The target was ferredoxin, with the sequence: MIKYNILHYKEDCISCGACAAICPDFWEMDEEGMAHLKESHKVEDHWERQINSEDSRARNQEAAEACPVNIIKLQKID

The starting design was an antibody Fv, numbered sequentially along each chain: VH: QVELVQSGAEVKKPGESLKISCKGSGYTFTSKYIGWVRQAPGKGLEWMGIILPGSGFIRYSPSFQGQVTISADKSISTAYLQWSSLKASDTAMYYCAREERLGDINDFDYWGQGTLVTVSS VL: DIALTQPASVSGSPGQSITISCTGTSSDVGNLYYLSWYQQHPGKAPKLMIYEVSKRPSGVSNRFSGSKSGNTASLTISGLQAEDEADYYCSSVSSSVGGWVFGGGTKLTVL

The predicted pose of the binder on its target:
Amino acid sequence: MIKYNILHYKEDCISCGACAAICPDFWEMDEEGMAHLKESHKVEDHWERQINSEDSRARNQEAAEACPVNIIKLQKID
Amino acid sequence: QVELVQSGAEVKKPGESLKISCKGSGYTFTSKYIGWVRQAPGKGLEWMGIILPGSGFIRYSPSFQGQVTISADKSISTAYLQWSSLKASDTAMYYCAREERLGDINDFDYWGQGTLVTVSS
Amino acid sequence: DIALTQPASVSGSPGQSITISCTGTSSDVGNLYYLSWYQQHPGKAPKLMIYEVSKRPSGVSNRFSGSKSGNTASLTISGLQAEDEADYYCSSVSSSVGGWVFGGGTKLTVL
Repeated sequence: MIKYNILHYKEDCISCGACAAICPDFWEMDEEGMAHLKESHKVEDHWERQINSEDSRARNQEAAEACPVNIIKLQKID
Repeated sequence: QVELVQSGAEVKKPGESLKISCKGSGYTFTSKYIGWVRQAPGKGLEWMGIILPGSGFIRYSPSFQGQVTISADKSISTAYLQWSSLKASDTAMYYCAREERLGDINDFDYWGQGTLVTVSS
Repeated sequence: DIALTQPASVSGSPGQSITISCTGTSSDVGNLYYLSWYQQHPGKAPKLMIYEVSKRPSGVSNRFSGSKSGNTASLTISGLQAEDEADYYCSSVSSSVGGWVFGGGTKLTVL
């Protein structure tokens, strides 16, 4: 079973819109213009959401690689 | 060897259209951002926007949104900057530059030679 | 304001060290993320000299160093040489722009 945690350092977002344009099923722009990871919850200084499929991992990896400030991280969960 | 080769200098009149090009080679063109930077004569650098050719994602600086069109043709590894109606104030040097996206360098690490656009009646 | 402010000019003699400053507003970009320095000789494209505040790309002399304190970044050039005479631009990312901004540039004169 593939499990990953998506981490989003939202307060460091520069509002470029890349993640939401590339991966709209997971990412949206909020009312303040900041990127937001749908169905995530705040943990200290970032937002987290667990995913369980290779399709979800690959799509979010594309969003992470498009982020010009590299604030989207994918962590494999054992 | 990474190279960005831009189209040649242009002399145009106000109201004319123009499309200038930036051809990338020596790397995977679709995987890196290409940015456009303007430099008016004797002035500083101004970021105009970026394109990620693989996805087609484009971000414009608010100062240039609606004033220019950024595009790419990934089949020929070429990015474009385009005006539908030039103004005299568009006279400037225009650079394309590649952005490194994978944490090593997140800035413009390779630049084209520039395209001088002169708009005069 | 999101502007990156640089002095218009600085000067130094061969062999000296000089510092060019770049000041931004902390609320727009957090002033911490991707500050870089570009060198531009007349008629030439800019060249990346420093990225991520203090890192040098391959091929850039260790005479060039970068640092930051609060909202102010500094480019320091040690052992100043005639070929260092150029315009220098700082650059960072900006939330209000949703992309990159450049400082106004600093003309370095080697006397």

All structures and effects on binding were computed, and none was measured.

## Light-chain Ser95→Ile

In the starting design, light-chain Ser95 of CDR-L3 rested against Ile14 of the target. Its replacement with isoleucine made the modelled interaction much weaker. No reliable binding orientation emerged for the mutant, so its contacts could not explain the loss. A branched, nonpolar side chain may have fitted poorly here, despite the hydrophobic neighbour.

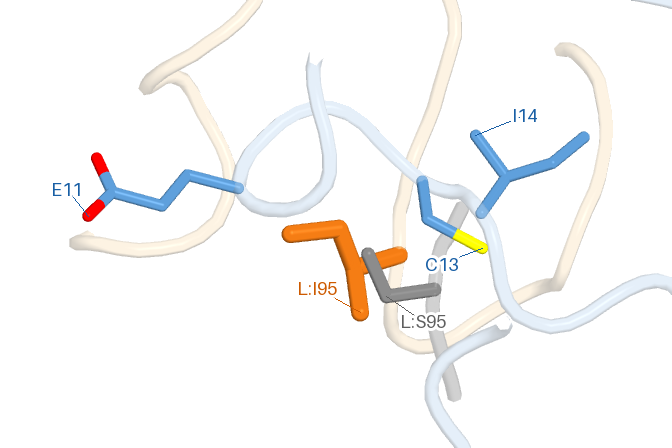
Light-chain Ser95→Ile beside target Glu11, Cys13 and Ile14, with the old side chain in gray, the new one in orange and target residues in blue. Dashes in these pictures mark polar contacts in a single prediction; the discussion ignores those that don't recur across predictions.

## Heavy-chain Phe57→Ser

Heavy-chain Phe57, in CDR-H2, covered Gly17, Ala18 and Ala21 of the target, where a loop runs into a helix. With serine in its place, predicted binding was greatly reduced, and the complex could not be modelled with confidence. Such small target residues offer a shallow surface suited to an aromatic ring, and serine was probably too short and polar to cover it.

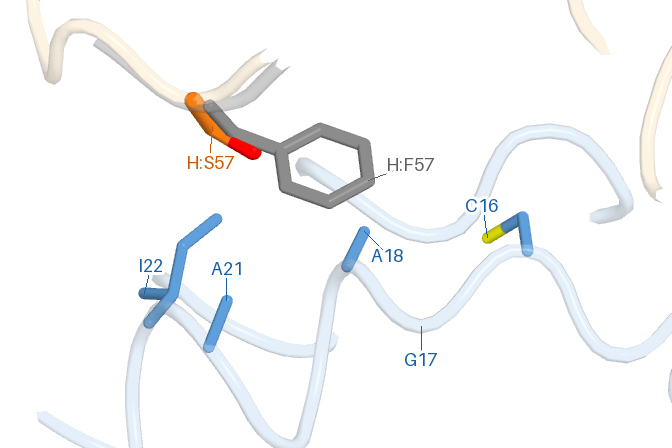
Heavy-chain Phe57→Ser, superimposed on the parent pose, with target Gly17, Ala18 and Ala21.

## Heavy-chain Phe57→Arg

The same ring, lying over target Gly17, Ala18 and Ala21, was next exchanged for arginine. The calculation disfavored this mutation, though less severely than serine, and gave no dependable placement of the antibody. Arginine's long side chain may have supplied some of the missing bulk, but its charge seemed ill suited to a nonpolar patch.

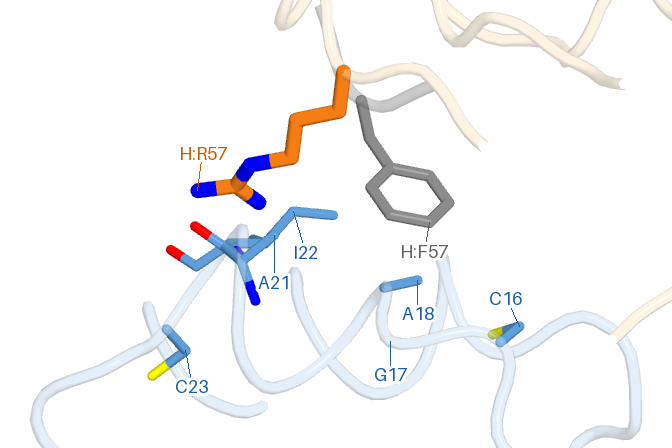
Heavy-chain Phe57→Arg, superimposed on the parent pose, with target Gly17, Ala18, Ala21 and Ile22.

## Heavy-chain Arg59→Thr

Further along CDR-H2, heavy-chain Arg59 leaned on Cys16 in a target loop. Threonine at this position was predicted to be damaging. The geometry of the mutant complex was uncertain, but one plausible explanation is that a short, branched side chain could not reproduce the packing of the long, flexible arginine.

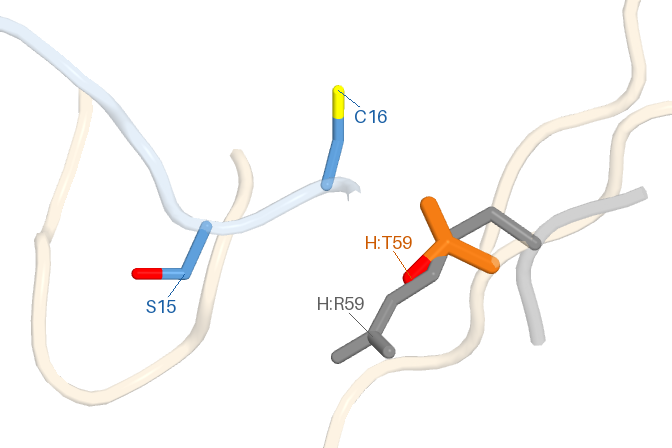
Heavy-chain Arg59→Thr near target Ser15 and Cys16.

## Heavy-chain Tyr33→His

Heavy-chain Tyr33, in CDR-H1, both packed against target Ala66 and formed a hydrogen bond to its backbone. Predicted binding was weaker when it became histidine, and no well-defined complex was obtained. Although histidine can form hydrogen bonds, its smaller ring probably lacked the reach of the tyrosine hydroxyl. The starting design remained the parent sequence.

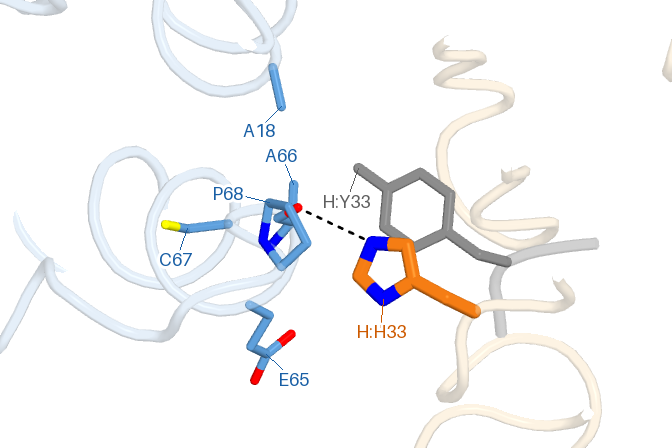
Heavy-chain Tyr33→His with target Ala18, Glu65, Ala66, Cys67 and Pro68.

## Light-chain Ser95→Arg

Light-chain Ser95, whose contact was with target Ile14, was changed to arginine. The modelled interaction became stronger, and this mutant became the parent sequence. Arginine retained the Ile14 contact and added hydrogen bonds to the backbone of target Glu11 and Cys13. The likely advantage was the pairing of a slender aliphatic stem, able to lie along the isoleucine, with a tip that donates hydrogen bonds to carbonyl oxygens.

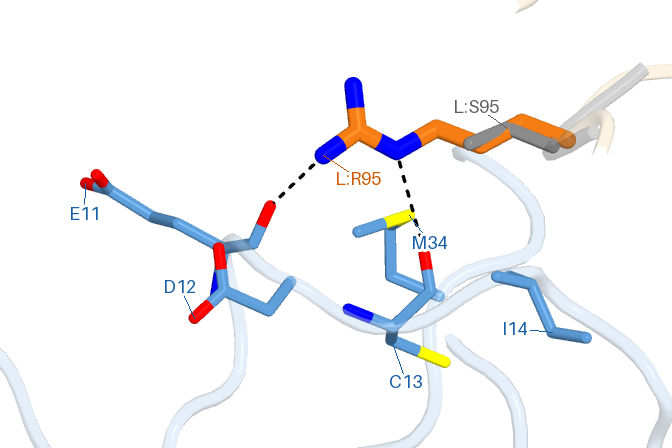
Light-chain Ser95→Arg with target Glu11, Cys13, Ile14 and Met34.

## Light-chain Tyr33→Lys

Light-chain Tyr33, in CDR-L1, had no consistent contact with the target. Substituting lysine improved predicted binding. The new side chain formed a salt bridge with target Asp12, which suggests that the gain came from supplying a charged partner for this acidic residue. The mutation was carried forward alongside light-chain Arg95.

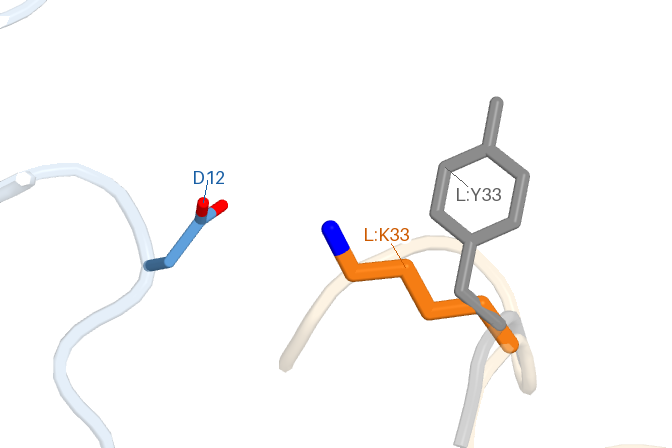
Light-chain Tyr33→Lys and target Asp12.

## Light-chain Gly98→Met

Light-chain Gly98 of CDR-L3 only grazed the target loop at Ile14, Ser15 and Cys16. Introducing methionine was strongly disfavored by the calculation, and the antibody could no longer be placed reliably. The sparse contact made by glycine may have reflected a close approach of the two loops, with little room between them for a side chain.

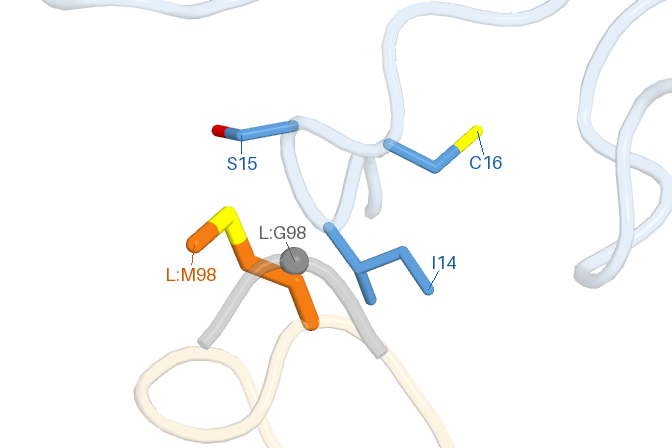
Light-chain Gly98→Met beside target Ile14, Ser15 and Cys16.

## Heavy-chain Arg59→Ile

Isoleucine was substituted for heavy-chain Arg59, the residue lying against target Cys16. Predicted binding was reduced. The Cys16 contact nevertheless survived, and heavy-chain Asp104 gained a backbone hydrogen bond to target Asn70, so the contacts did not account for the outcome. Together with the threonine mutant, this suggested that arginine's length or charge mattered beyond simply touching the cysteine.

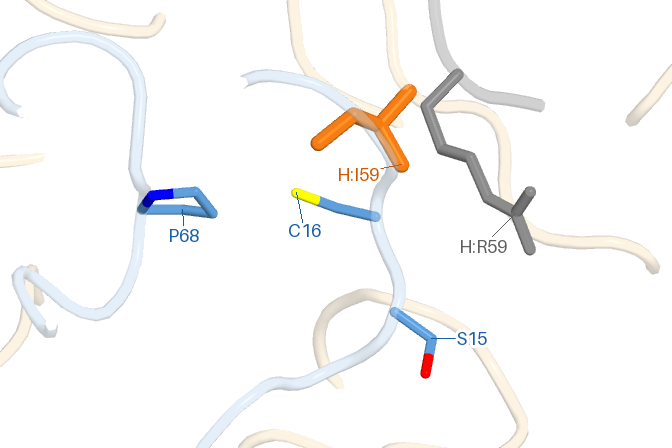
Heavy-chain Arg59→Ile with target Ser15, Cys16 and Pro68.

## Light-chain Gly98→Lys

Light-chain Gly98, in marginal contact with target Ile14, Ser15 and Cys16, was mutated to lysine. The change was predicted to be severely damaging. Lysine pressed against target Ser15, and heavy-chain Asn106 gained packing against target Pro68, but light-chain Arg95 lost its contact with target Ile14. Accommodating the long side chain may therefore have shifted CDR-L3 away from a more useful interaction.

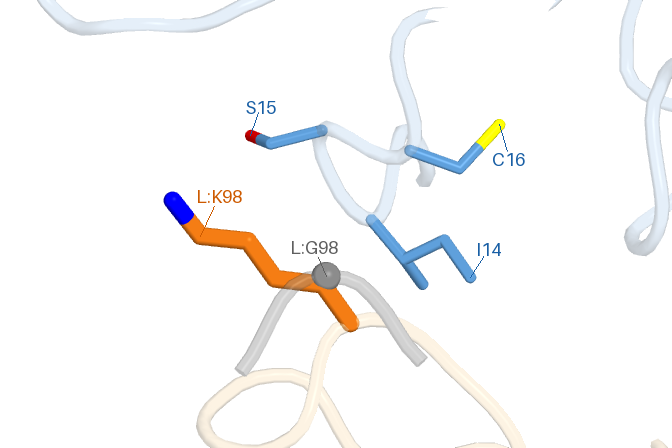
Light-chain Gly98→Lys beside target Ile14, Ser15 and Cys16.

## Light-chain Gly98→Ala

Alanine added just a methyl group where light-chain Gly98 skimmed target Ile14, Ser15 and Cys16. The modelled interaction weakened, although less than with methionine or lysine. Alanine made the same faint contacts as glycine, while heavy-chain Arg59 no longer packed against target Cys16. Either a methyl group was enough to disturb the fit, or the loop needed a backbone conformation that glycine adopts more readily.

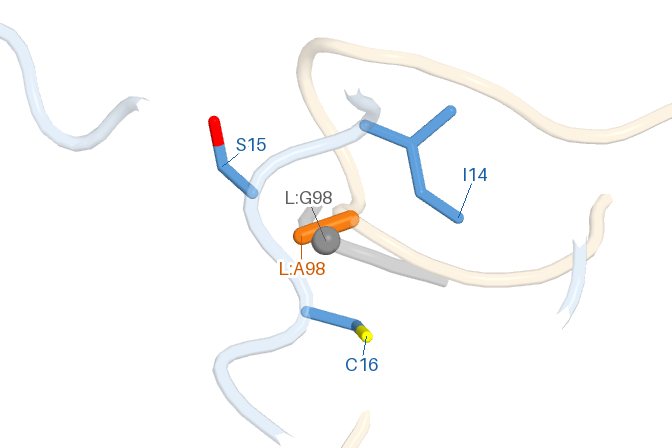
Light-chain Gly98→Ala beside target Ile14, Ser15 and Cys16.

## Light-chain Gly98→Leu

Replacing light-chain Gly98 with leucine put a branched hydrophobic group next to target Ile14, Ser15 and Cys16, which glycine had only brushed. Predicted binding was far weaker, and no trustworthy arrangement of the complex was found. The result was consistent with crowding, since all three large side chains had cost more than alanine. Glycine was retained.

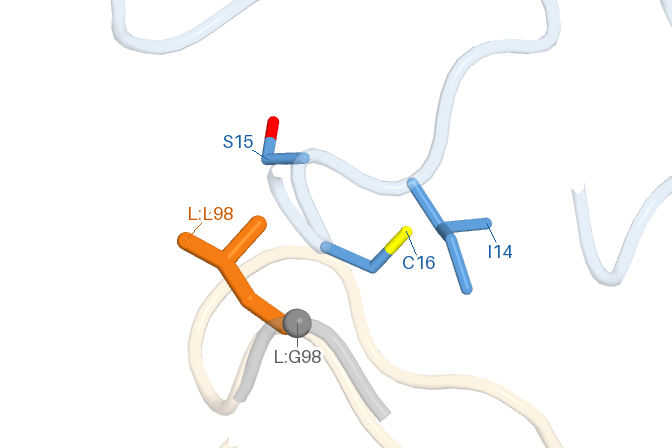
Light-chain Gly98→Leu, superimposed on the parent pose, with target Ile14, Ser15 and Cys16.

## Light-chain Arg95→Trp

In the parent sequence, light-chain Arg95 lay along target Ile14 and hydrogen-bonded to the backbone of Glu11 and Cys13. Exchanging it for tryptophan sharply reduced predicted binding. Tryptophan kept the Ile14 contact and the bond to Cys13, but not the bond to Glu11. That loss may have been only part of the penalty, as the rigid indole was probably also harder to accommodate.

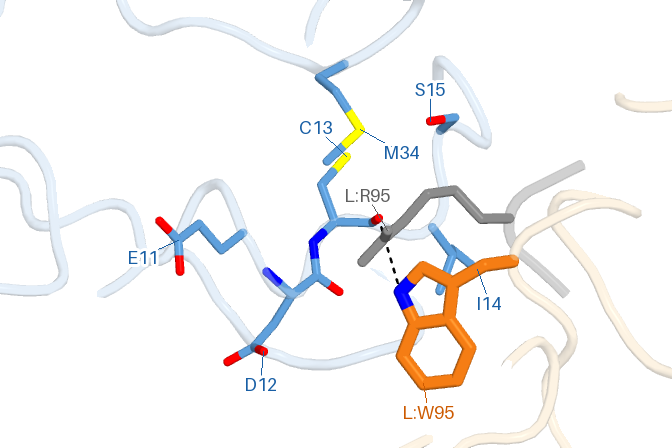
Light-chain Arg95→Trp with target Glu11, Cys13, Ile14 and Met34.

## Light-chain Arg95→Tyr

Tyrosine was then tested in place of light-chain Arg95, at the same site formed by target Glu11, Cys13 and Ile14. It was disfavored by the calculation, though less heavily than tryptophan. The ring sat against target Cys13 and Ile14 without either backbone hydrogen bond, and heavy-chain Asn106 gained packing against target Pro68. Because tyrosine fared better than tryptophan with fewer hydrogen bonds, shape probably mattered here as well as polar contacts.

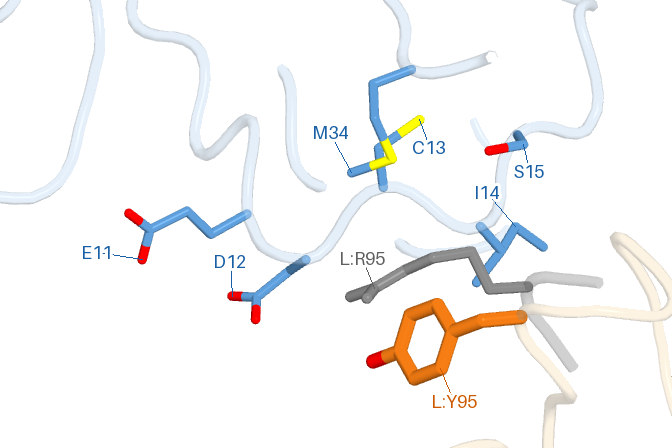
Light-chain Arg95→Tyr with target Glu11, Cys13, Ile14 and Met34.

## Heavy-chain Asn106→Phe

Heavy-chain Asn106, in CDR-H3, was linked to target Pro68 by a hydrogen bond between the two backbones. Mutation to phenylalanine was predicted to be advantageous. The hydrogen bond persisted, and the ring settled against target Ala66, Cys67 and Pro68. Aromatic rings pack well against proline, and the gain probably came from burying this largely nonpolar patch while preserving the backbone interaction. This mutant became the parent sequence.

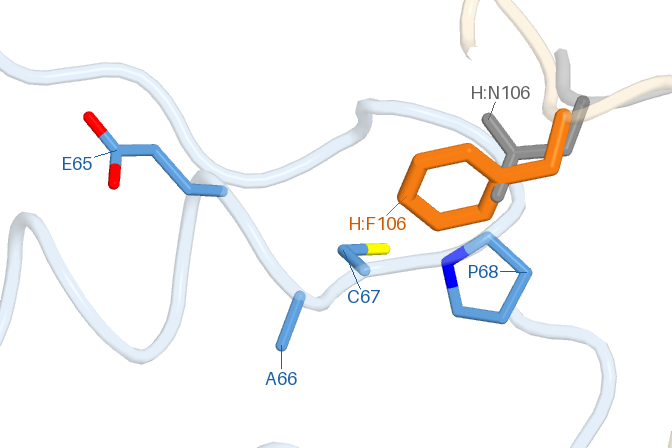
Heavy-chain Asn106→Phe with target Glu65, Ala66, Cys67 and Pro68.

## Heavy-chain Arg59→Asp

Changing heavy-chain Arg59 to aspartate reversed the charge of the residue contacting target Cys16. The modelled interaction became weaker. Aspartate still touched Cys16, but the salt bridge between light-chain Lys33 and target Asp12 was lost. A negative charge may have been unfavorable against this acidic target, although the neutral substitutions had also done worse, making the loss of arginine itself the simpler explanation.

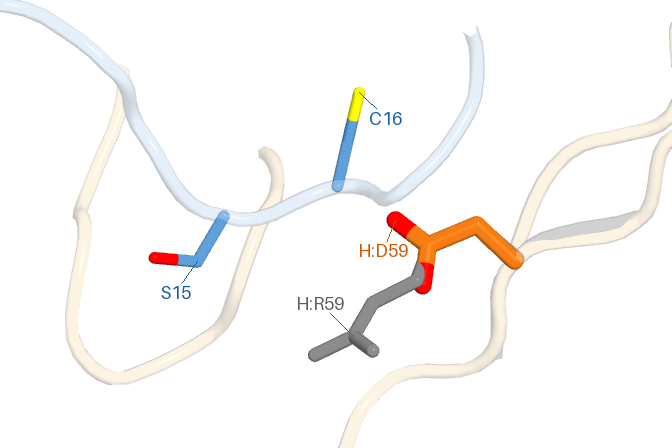
Heavy-chain Arg59→Asp near target Ser15 and Cys16.

## Heavy-chain Phe106→Thr

Heavy-chain Phe106 covered target Ala66, Cys67 and Pro68 and shared a backbone hydrogen bond with the proline. With threonine at this position, predicted binding was reduced. Threonine made only glancing contact with target Pro68 and Asn70, and the surrounding interface rearranged. Heavy-chain Arg101 lost its hydrogen bond to target Cys67 and its packing against Asn70, while heavy-chain Ile105 left target Val69. New packing by heavy-chain Tyr33, Leu52 and Arg101, against target Pro68, Ala66 and Glu65 respectively, did not compensate. The phenyl ring may thus have helped to position CDR-H3 as a whole.

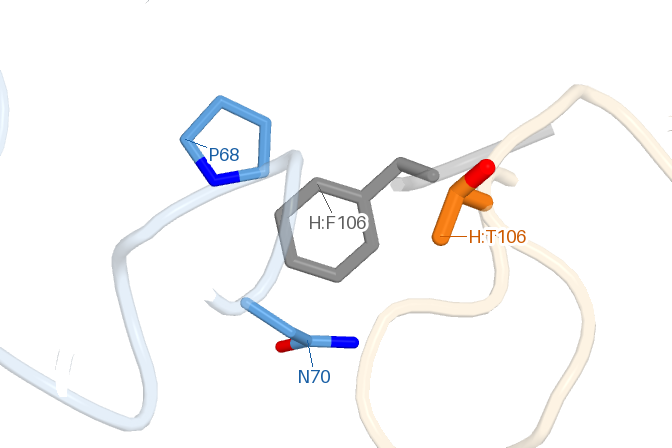
Heavy-chain Phe106→Thr, with the parent antibody superimposed on the mutant pose, beside target Pro68 and Asn70.

## The final design

The best design combined light-chain Ser95→Arg + light-chain Tyr33→Lys + heavy-chain Asn106→Phe. Its predicted binding was much stronger than that of the starting design, and its interface was modelled with moderate confidence.

Its sequence was: VH: QVELVQSGAEVKKPGESLKISCKGSGYTFTSKYIGWVRQAPGKGLEWMGIILPGSGFIRYSPSFQGQVTISADKSISTAYLQWSSLKASDTAMYYCAREERLGDIFDFDYWGQGTLVTVSS VL: DIALTQPASVSGSPGQSITISCTGTSSDVGNLKYLSWYQQHPGKAPKLMIYEVSKRPSGVSNRFSGSKSGNTASLTISGLQAEDEADYYCSSVSRSVGGWVFGGGTKLTVL

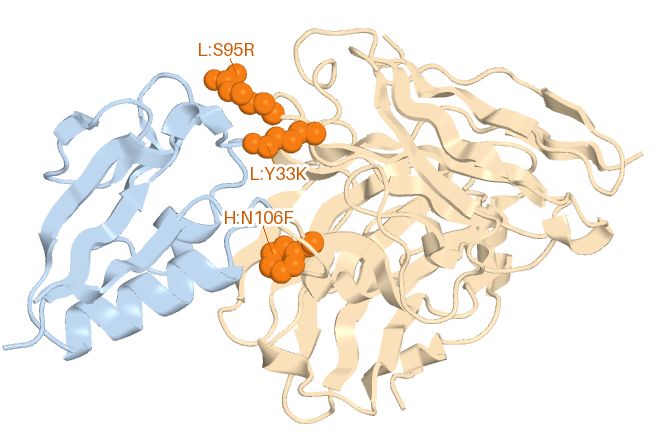
The whole final complex, with ferredoxin in pale blue, the antibody in pale orange and the side chains that differ from the starting design as orange spheres.

## What the predictions favored

On the heavy-chain side, the predictions favored aromatic rings over the target's small, nonpolar residues: Phe57 on target Gly17, Ala18 and Ala21, Phe106 on target Ala66 to Pro68, and Tyr33 packing against target Ala66 and bonding to its backbone. Heavy-chain Arg59 was preferred beside target Cys16, although the contacts did not establish why.

On the light-chain side, they favored long, flexible, basic residues, with Lys33 opposite target Asp12 and Arg95 along target Ile14. In the final model, Arg95 packed against target Ile14 and Met34 without its earlier backbone hydrogen bonds, so its reach and adaptability may have counted for more than any particular bond. Heavy-chain Ser55, Arg101 and Ile105 and light-chain Tyr34, Val93 and Trp100 completed the interface, but were not varied.

The changes to avoid, according to the calculations, were replacing the heavy-chain aromatics with smaller or more polar residues, shortening heavy-chain Arg59, and putting isoleucine or an aromatic ring at light-chain position 95. At light-chain position 98, facing target Ile14 to Cys16, the predictions favored glycine over every side chain tested, even a single methyl group.